# Shaping a minibinder for a VOC family protein

The starting design is a 68-residue minibinder whose three helices lie against the strands and loops of its target, a VOC family protein from Chloroflexota.

Target sequence: MAHQVVHFEIPAEDVQRAVQFYSRLFGWEMEEAPGYPDYYMFDSSGGQELQGGAVQKRQPGMESPVNYISVESVSQMVGRIRELGGEILMDKSPVPGMGWIAIFHDTEGNTFGLWEDDQSAA

Starting design: MEYTKEELLKSFEKGLEYYSKKVKKLSEEEKKEKFDKFEKAVDFFEKKGFENINKAGIIAYFLQLIFN

Here is the predicted structure of the unmutated complex.
């Protein structure tokens, strides 16, 4: 199975400025998430694969974009990441009824997320 | 998307309990506030059609509400 980027988070110092930039540059339709001010969601795939992301206020510890990669097994990938010299920031954790997530640093200090679909996650 | 509104809300409720225990204790007021926000977002996603919304994006929003 291919390990695809299925979502990415773009940090911004000025969220409105970033939203205008990407809307003008790529034509992404940006929509503020209801109930969460300054969090804008977008679809970057043109609807075919439903790939997209969000723009949000920059937070400590999240200085650069974070890509989420779809995997078959978060448990297996966490083990593999450690073997390859990566650092696990958040070990396998549930999104109940939907799947598993982990957060890691690669060997270069970049932050990534992992996602595994699993309806039995609890 | 295979999920229903009911399933998403139940998932978030369980997530609030799990992460409140594991990561950061949340007051009942904080849990209610976060739940209300997620419900509004789910209503928004449902109106647009779940098949038109990136599933990973819903999950990312879920986690943003839990941790922030």
């Amino acid at each position: 199975m291919a390990h695809q980027v299925v979502h990415f988070e773009i940090p911004a110092e000025d969220v409105q400025r970033a939203v205008q930039f990407y809307s003008r540059l790529f034509g992404w339709e940006m929509e503020e998430a209801p109930g969460y001010p300054d969090y804008y969601m977008f679809d970057s795939s043109g609807g075919q694969e439903l790939q997209g992301g969000a723009v949000q206020k920059r937070q400590p510890g999240m200085e650069s974009p974070v890509n989420y990669i779809s995997v078959e097994s978060v448990s297996q990938m966490v083990g593999r990441i450690r073997e390859l010299g990566g650092e696990i920031l958040m070990d396998k954790s549930p999104v109940p009824g939907m799947g598993w997530i982990a957060i890691f640093h690669d060997t270069e200090g970049n932050t990534f997320g992992l996602w595994e679909d699993d309806q039995s996650a609890a | 998307m295979e999920y229903t509104k009911e399933e998403l809300l139940k998932s978030f409720e369980k997530g609030l309990e799990y992460y409140s225990k594991k990561v950061k204790k949340l007051s009942e007021e904080e849990k209610k506030e976060k739940f209300d926000k997620f419900e509004k977002a789910v209503d928004f996603f449902e109106k647009k059609g779940f098949e038109n919304i990136n599933k990973a994006g819903i999950i990312a929003y879920f986690l943003q509400l839990i941790f922030n």

Binder helix 1 follows the target from S93 to M98, while helix 2 meets the target loop from E31 to G35. Helix 3 rests across target strand residues, including V6, H7, M90, I101 and W115, and reaches the target's Y36 and Y39.

All structures and effects on binding described here come from computation rather than measurement. Each mutant is built on the running best, initially the starting design, and substitutions always refer to the binder.

## 1. Y61H

What does Y61H, a smaller ring in helix 3, do to binding?

Prediction: The mutant is expected to be a weaker binder. Tyrosine lies against target A33, Y36 and Y39 and hydrogen-bonds to the backbone of P34. Histidine keeps both target tyrosines, adding M41 and a backbone hydrogen bond with Y36, but this apparently does not make up for losing A33 and P34.

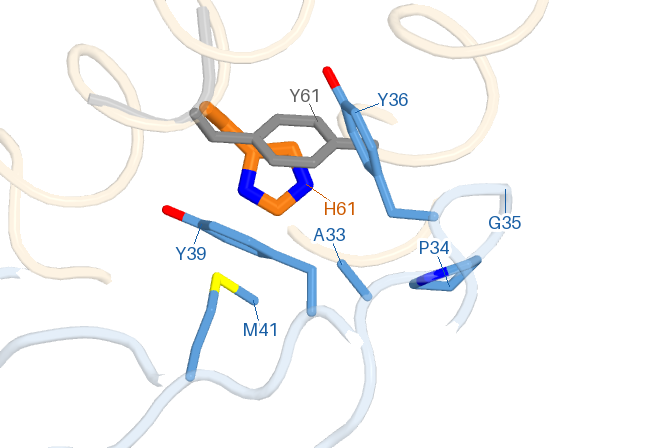
Y61H near target A33, P34, Y36 and Y39, with the old side chain gray, the new one orange and target residues blue. Throughout, dashed lines are the polar contacts of just the one model drawn; the text goes by what most predictions agree on, which may be fewer bonds.

## 2. Y19F, K37M, E51I, I59V

How do Y19F, K37M, E51I and I59V, spread over all three helices, fare together?

Prediction: They are predicted to weaken binding. The mutant has no reliable placement, so only the old contacts offer clues. Y19F removes the hydroxyl that can hydrogen-bond to the target's P94 backbone, and I59V shortens a side chain resting on target V95 and W115. Either could contribute.

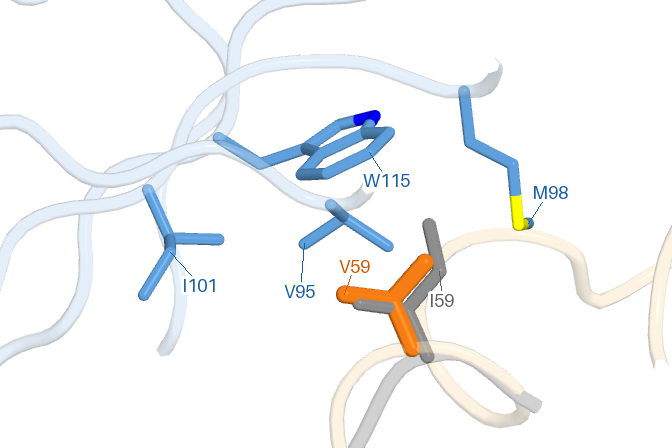
I59V beside target V95, M98, I101 and W115.

## 3. K48Y, N54V, K55H, F62L

What follows from K48Y in helix 2 with N54V, K55H and F62L in helix 3?

Prediction: A much weaker binder is expected. Binder K48 and K55 form salt bridges with target E31 and D117, and both replacements are largely uncharged. Binder N54's hydrogen bond to the target's V6 backbone is also at risk, as is F62's contact with target V95. Lost polar pairing is plausible, though the new arrangement is uncertain.

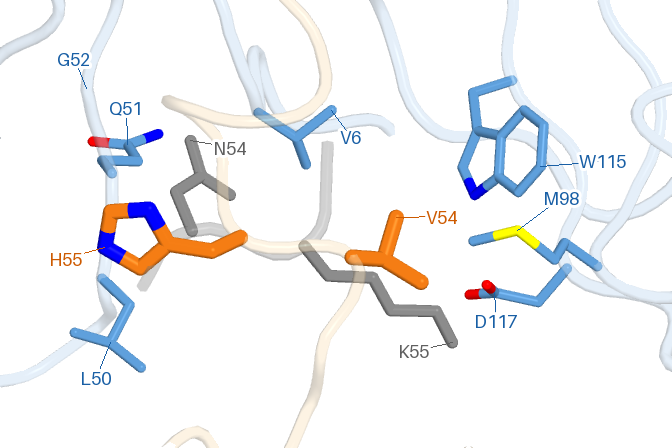
N54V and K55H laid onto the earlier design's pose, near target V6, L50, Q51 and D117.

## 4. N54I, A56Q, Y61S, Q64Y

How does helix 3 respond to N54I, A56Q, Y61S and Q64Y?

Prediction: This set is predicted to weaken binding greatly. No trustworthy complex emerges. Serine probably cannot span the target's A33, Y36 and Y39 as tyrosine does, and glutamine brings a polar group to where alanine meets target V6 and H7. Their separate effects are unknown.

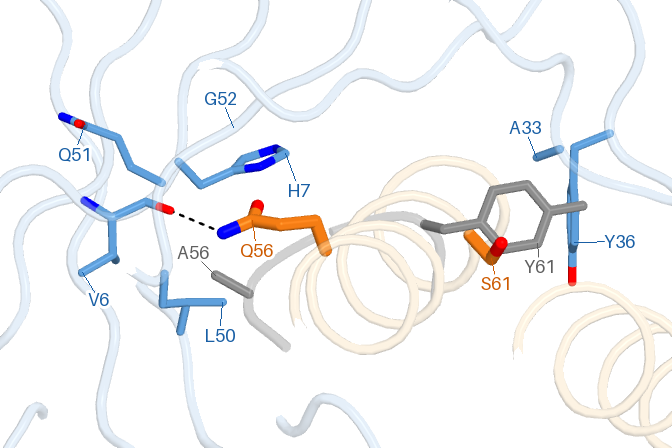
Y61S and A56Q with target V6, H7, A33 and Y36.

## 5. E51R, I53F, K55T, F62L

Do E51R, I53F, K55T and F62L, all in helix 3, help or hurt?

Prediction: The result is expected to be a far weaker binder. Its position on the target is unresolved. Binder E51 and I53 only graze target L50, whereas K55 pairs with target D117 and F62 touches target V95. Mutant 3 also alters these last two positions, which makes them suspects without isolating either.

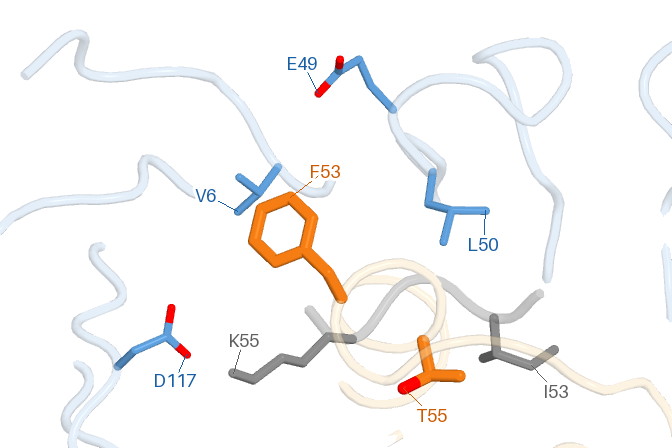
I53F and K55T laid onto the earlier design's pose, near target V6, E49, L50 and D117.

## 6. E51P

What happens when E51P puts proline near the start of helix 3?

Prediction: Binding is predicted to stay about the same, and the starting design remains the running best. A faint touch on target L50 becomes one on D43. Binder I53 gains target M41 while binder N54 loses target L50. Proline is often tolerated in a helix's first turn, which may apply here.

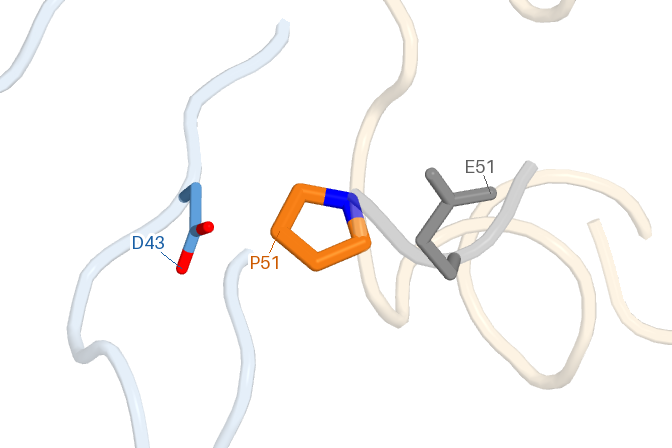
E51P near target D43, with the old binder laid onto the new pose.

## 7. E2Q, S11K, I53V, A56Y

What comes of E2Q in the opening loop, S11K in helix 1, and I53V and A56Y in helix 3?

Prediction: Together they are predicted to weaken binding sharply. The new contacts cannot be assigned. Binder S11 hydrogen-bonds to the target's P96 backbone, a close fit that lysine may not reproduce. Tyrosine also adds bulk beside target V6 and H7, but its own effect cannot be separated.

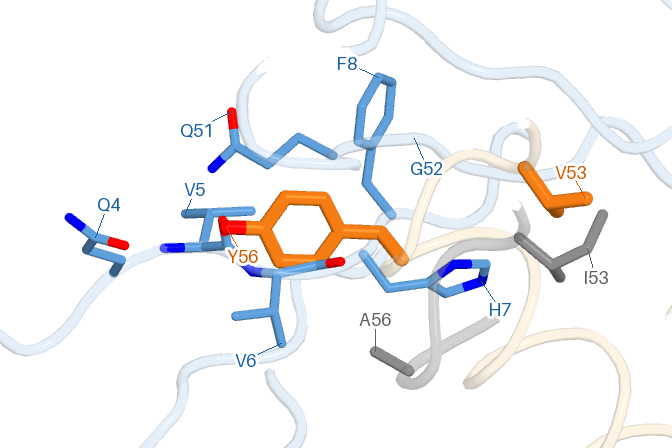
A56Y and I53V laid onto the earlier design's pose, near target V6, H7, Q51 and G52.

## 8. S11F

How does S11F in helix 1 do by itself?

Prediction: This mutant is expected to be a much weaker binder. Serine sits against target M98 and bonds to the P96 backbone. Phenylalanine has no hydroxyl and needs far more room. Although the mutant cannot be placed reliably, the result suggests a tight site suited to a small polar residue.

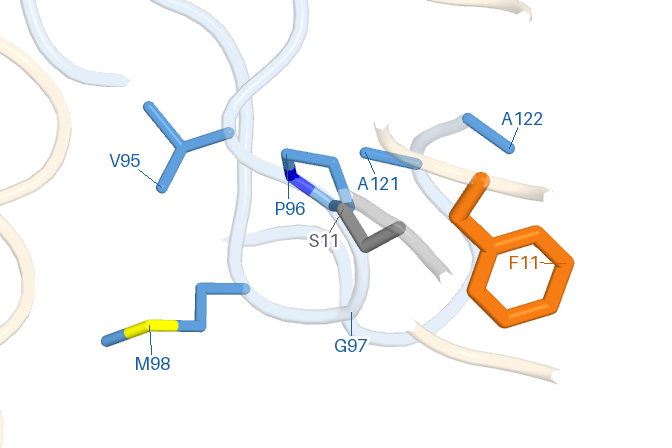
S11F beside target V95, P96, G97 and M98.

## 9. S11H, Y19N, K37Y, Y61V

Where do S11H and Y19N in helix 1, K37Y in helix 2 and Y61V in helix 3 lead?

Prediction: A far weaker binder is expected, with no dependable bound structure. Binder S11, Y19 and Y61 hydrogen-bond to the target backbone at P96, P94 and P34, respectively. Such bonds depend on precise reach, so changing these side chains together probably disturbs both sides of the interface.

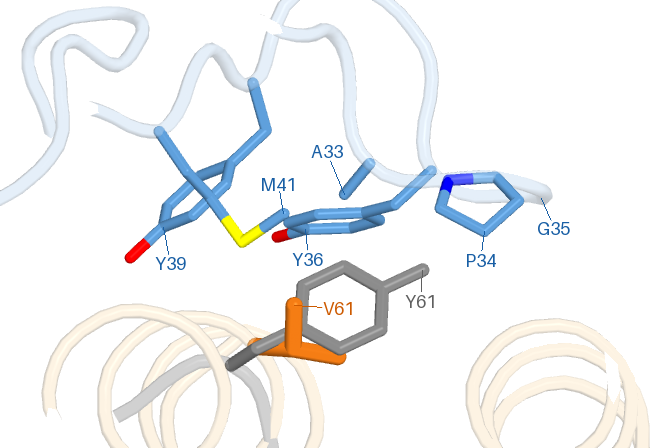
Y61V among target A33, P34, Y36 and Y39.

## 10. L8Q, F44L, N52A, Q64K

What is the combined effect of L8Q in helix 1, F44L in helix 2, and N52A and Q64K in helix 3?

Prediction: They are predicted to weaken binding severely. How this mutant would sit is unclear. L8Q makes a contact with target M98 polar, F44L removes a ring from target E31 and P34, and Q64K brings charge near target Y36 and Y39. Poorer nonpolar packing is one possible cause.

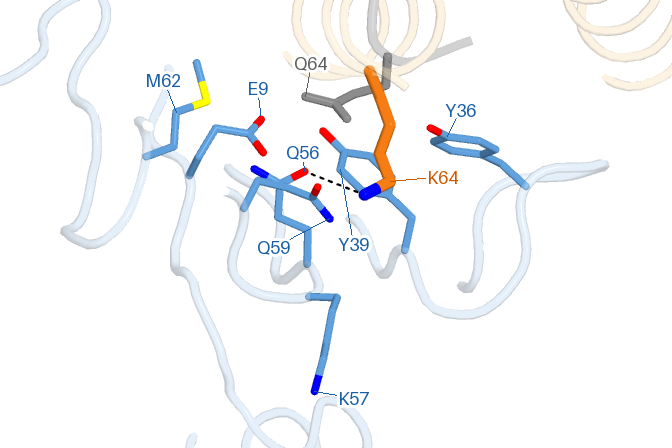
Q64K near target Y36, Y39, Q56 and K57.

## 11. Y3V

Does Y3V, in the binder's opening loop, make a difference?

Prediction: It is predicted to weaken binding. Tyrosine rests on target M98, which the shorter valine scarcely reaches. Methionine pairs well with aromatic rings, so losing that cover likely explains the cost.

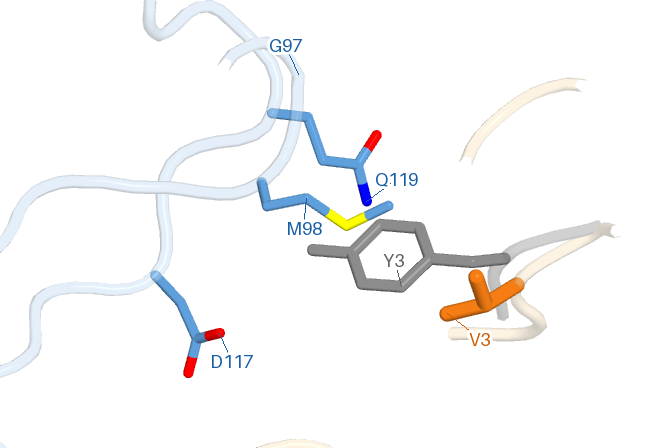
Y3V with target G97, M98, D117 and Q119.

## 12. G57L

What does G57L, adding a side chain within helix 3, bring?

Prediction: The mutant is expected to be a much stronger binder and becomes the running best. Glycine hardly reaches target H7 and M41, while leucine settles against M41. It probably fills a nonpolar gap and may also steady the helix. The binder shifts, bringing its A41 onto target P34 and its F45 onto target E31. The gain comes despite lost packing against target S93, L50 and V6, and despite binder E2 nearing the like-charged target D117.

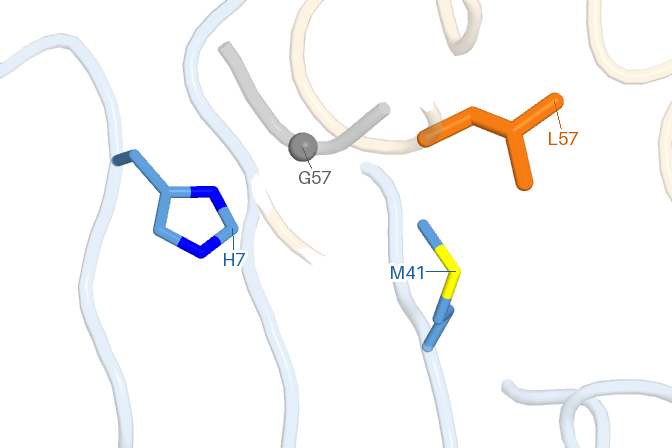
G57L beside target H7 and M41.

## 13. F44Y, E51R, A56W, A60F

With L57 in place, how do F44Y in helix 2 and E51R, A56W and A60F in helix 3 fare?

Prediction: They are predicted to strengthen binding, and all four join the running best. Where alanine touched target G52, binder W56 spreads over target V6, H7, Y68 and W115. Binder Y44 keeps target P34 and hydrogen-bonds to E31. Position 60 keeps target Y39 but loses M41, and position 51 still has no lasting contact.

Tryptophan's fit to this largely aromatic patch is an appealing explanation, but no mutant isolates it. Glutamine and tyrosine at 56 came with other partners and without L57, so they are not direct comparisons.

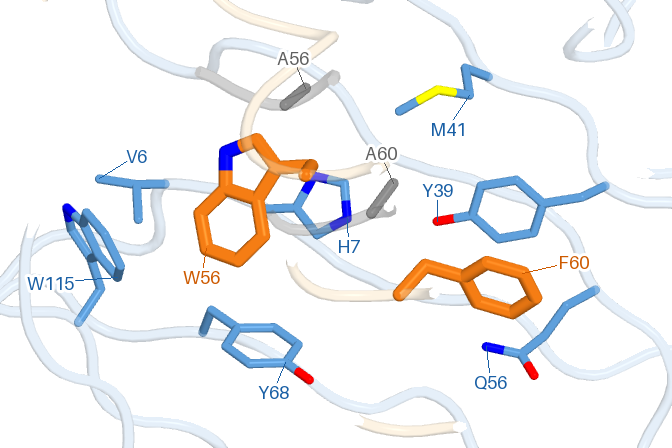
A56W and A60F with target V6, H7, Y39, Y68 and W115.

## 14. I58A

What happens when I58A trims a side chain in helix 3?

Prediction: A much weaker binder is expected. Both residues touch target M98, so that contact alone does not explain it. Neighbouring binder L57, however, loses target A33, Y36 and Y39, and new contacts elsewhere do not compensate. Isoleucine may brace the helix so that L57 sits well.

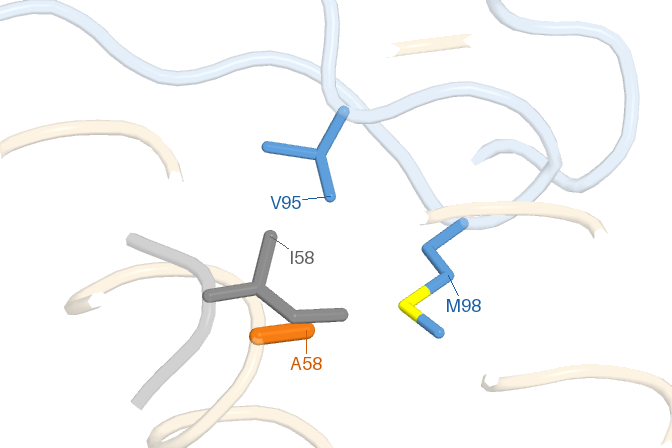
I58A next to target V95 and M98.

## 15. I53G

How does I53G, early in helix 3, compare with the running best?

Prediction: It is predicted to weaken binding. Isoleucine now lies against target M41, whereas glycine only brushes target E49. Binder F50 also loses target E31. Reduced packing and a more flexible helix could both contribute.

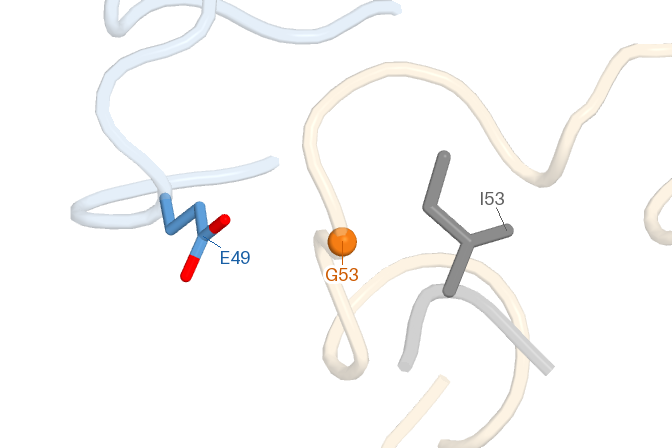
I53G near target E49, with the old binder laid onto the new pose.

## 16. E7P, G15N, K37V, I58L

What results from E7P and G15N in helix 1, K37V in helix 2 and I58L in helix 3?

Prediction: This is expected to be a far weaker binder. Binder L58 retains target M98, but V37 only skims target G35, where lysine made firm contact. Binder L8 and S11 both lose target M98, and S11 loses its bond to the target's P96 backbone. Proline or the added bulk at 15 may displace helix 1, though neither is tested alone.

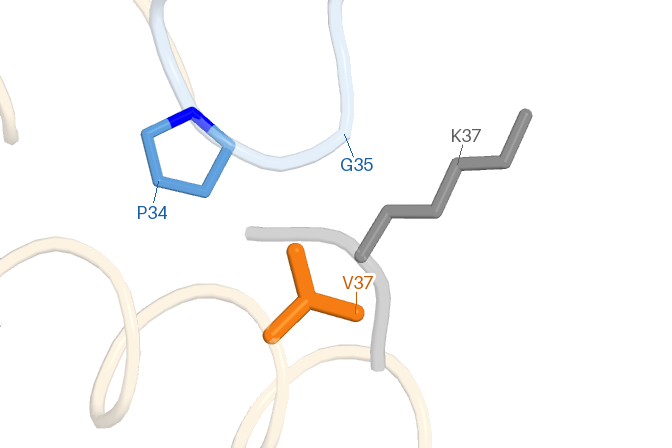
K37V beside target P34 and G35.

## 17. N54I

What does N54I in helix 3 do on its own?

Prediction: It is predicted to strengthen binding and is carried forward. By this stage asparagine has no lasting contact with the target, and isoleucine makes none either, so the contacts do not explain the gain. Its presence in mutant 4 shows that an unfavorable set can contain a substitution that helps in another setting.

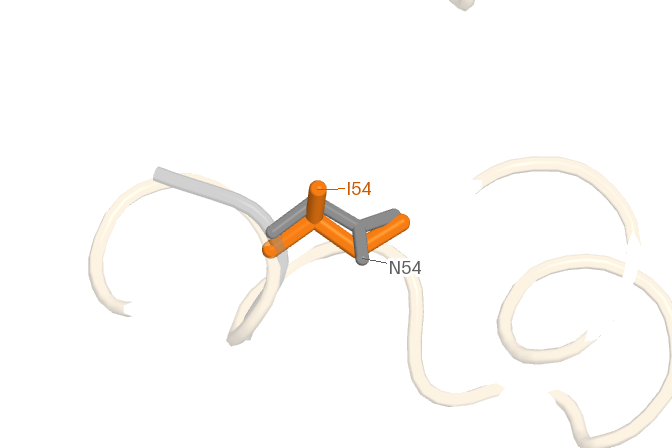
N54I, with no target residue close enough to be drawn.

## The overall best design

Mutant 17 is the overall best, carrying F44Y, E51R, N54I, A56W, G57L and A60F. It is expected to be a much stronger binder than the start, and its interface is modelled with confidence.

Final sequence: MEYTKEELLKSFEKGLEYYSKKVKKLSEEEKKEKFDKFEKAVDYFEKKGFRNIIKWLIIFYFLQLIFN

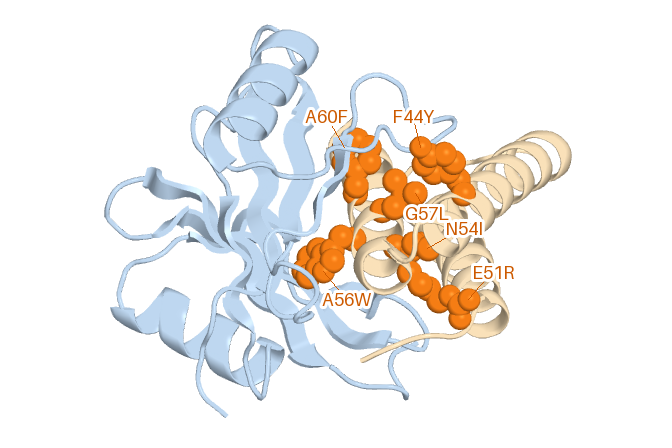
The whole final complex, with the target pale blue, the binder pale orange and side chains that differ from the start as orange spheres.

## What this target wants

The predictions favor a broad nonpolar face on binder helix 3. The clearest evidence supports leucine at 57, covering target A33, Y36, Y39 and M41, with isoleucine at 53 against target M41 and at 58 against target M98. Binder W56 and F60 extend this face, although their support comes only from a combined mutant. Tyrosine is preferred to histidine at 61, at least in the starting design.

Around that face, the predictions favor an aromatic ring at binder position 3 over target M98 and a small hydrogen-bond donor at 11 for the target's P96 backbone. The best design also pairs its Y19 with the target's P94 backbone, and its Y44 and K48 with target E31, though none of these is tested singly.

They argue against bulk at binder position 11, against shrinking 3, 53 or 58, and against combinations that pull helix 1 off target P96 and M98. Binder position 51, at the edge of the interface, appears more tolerant.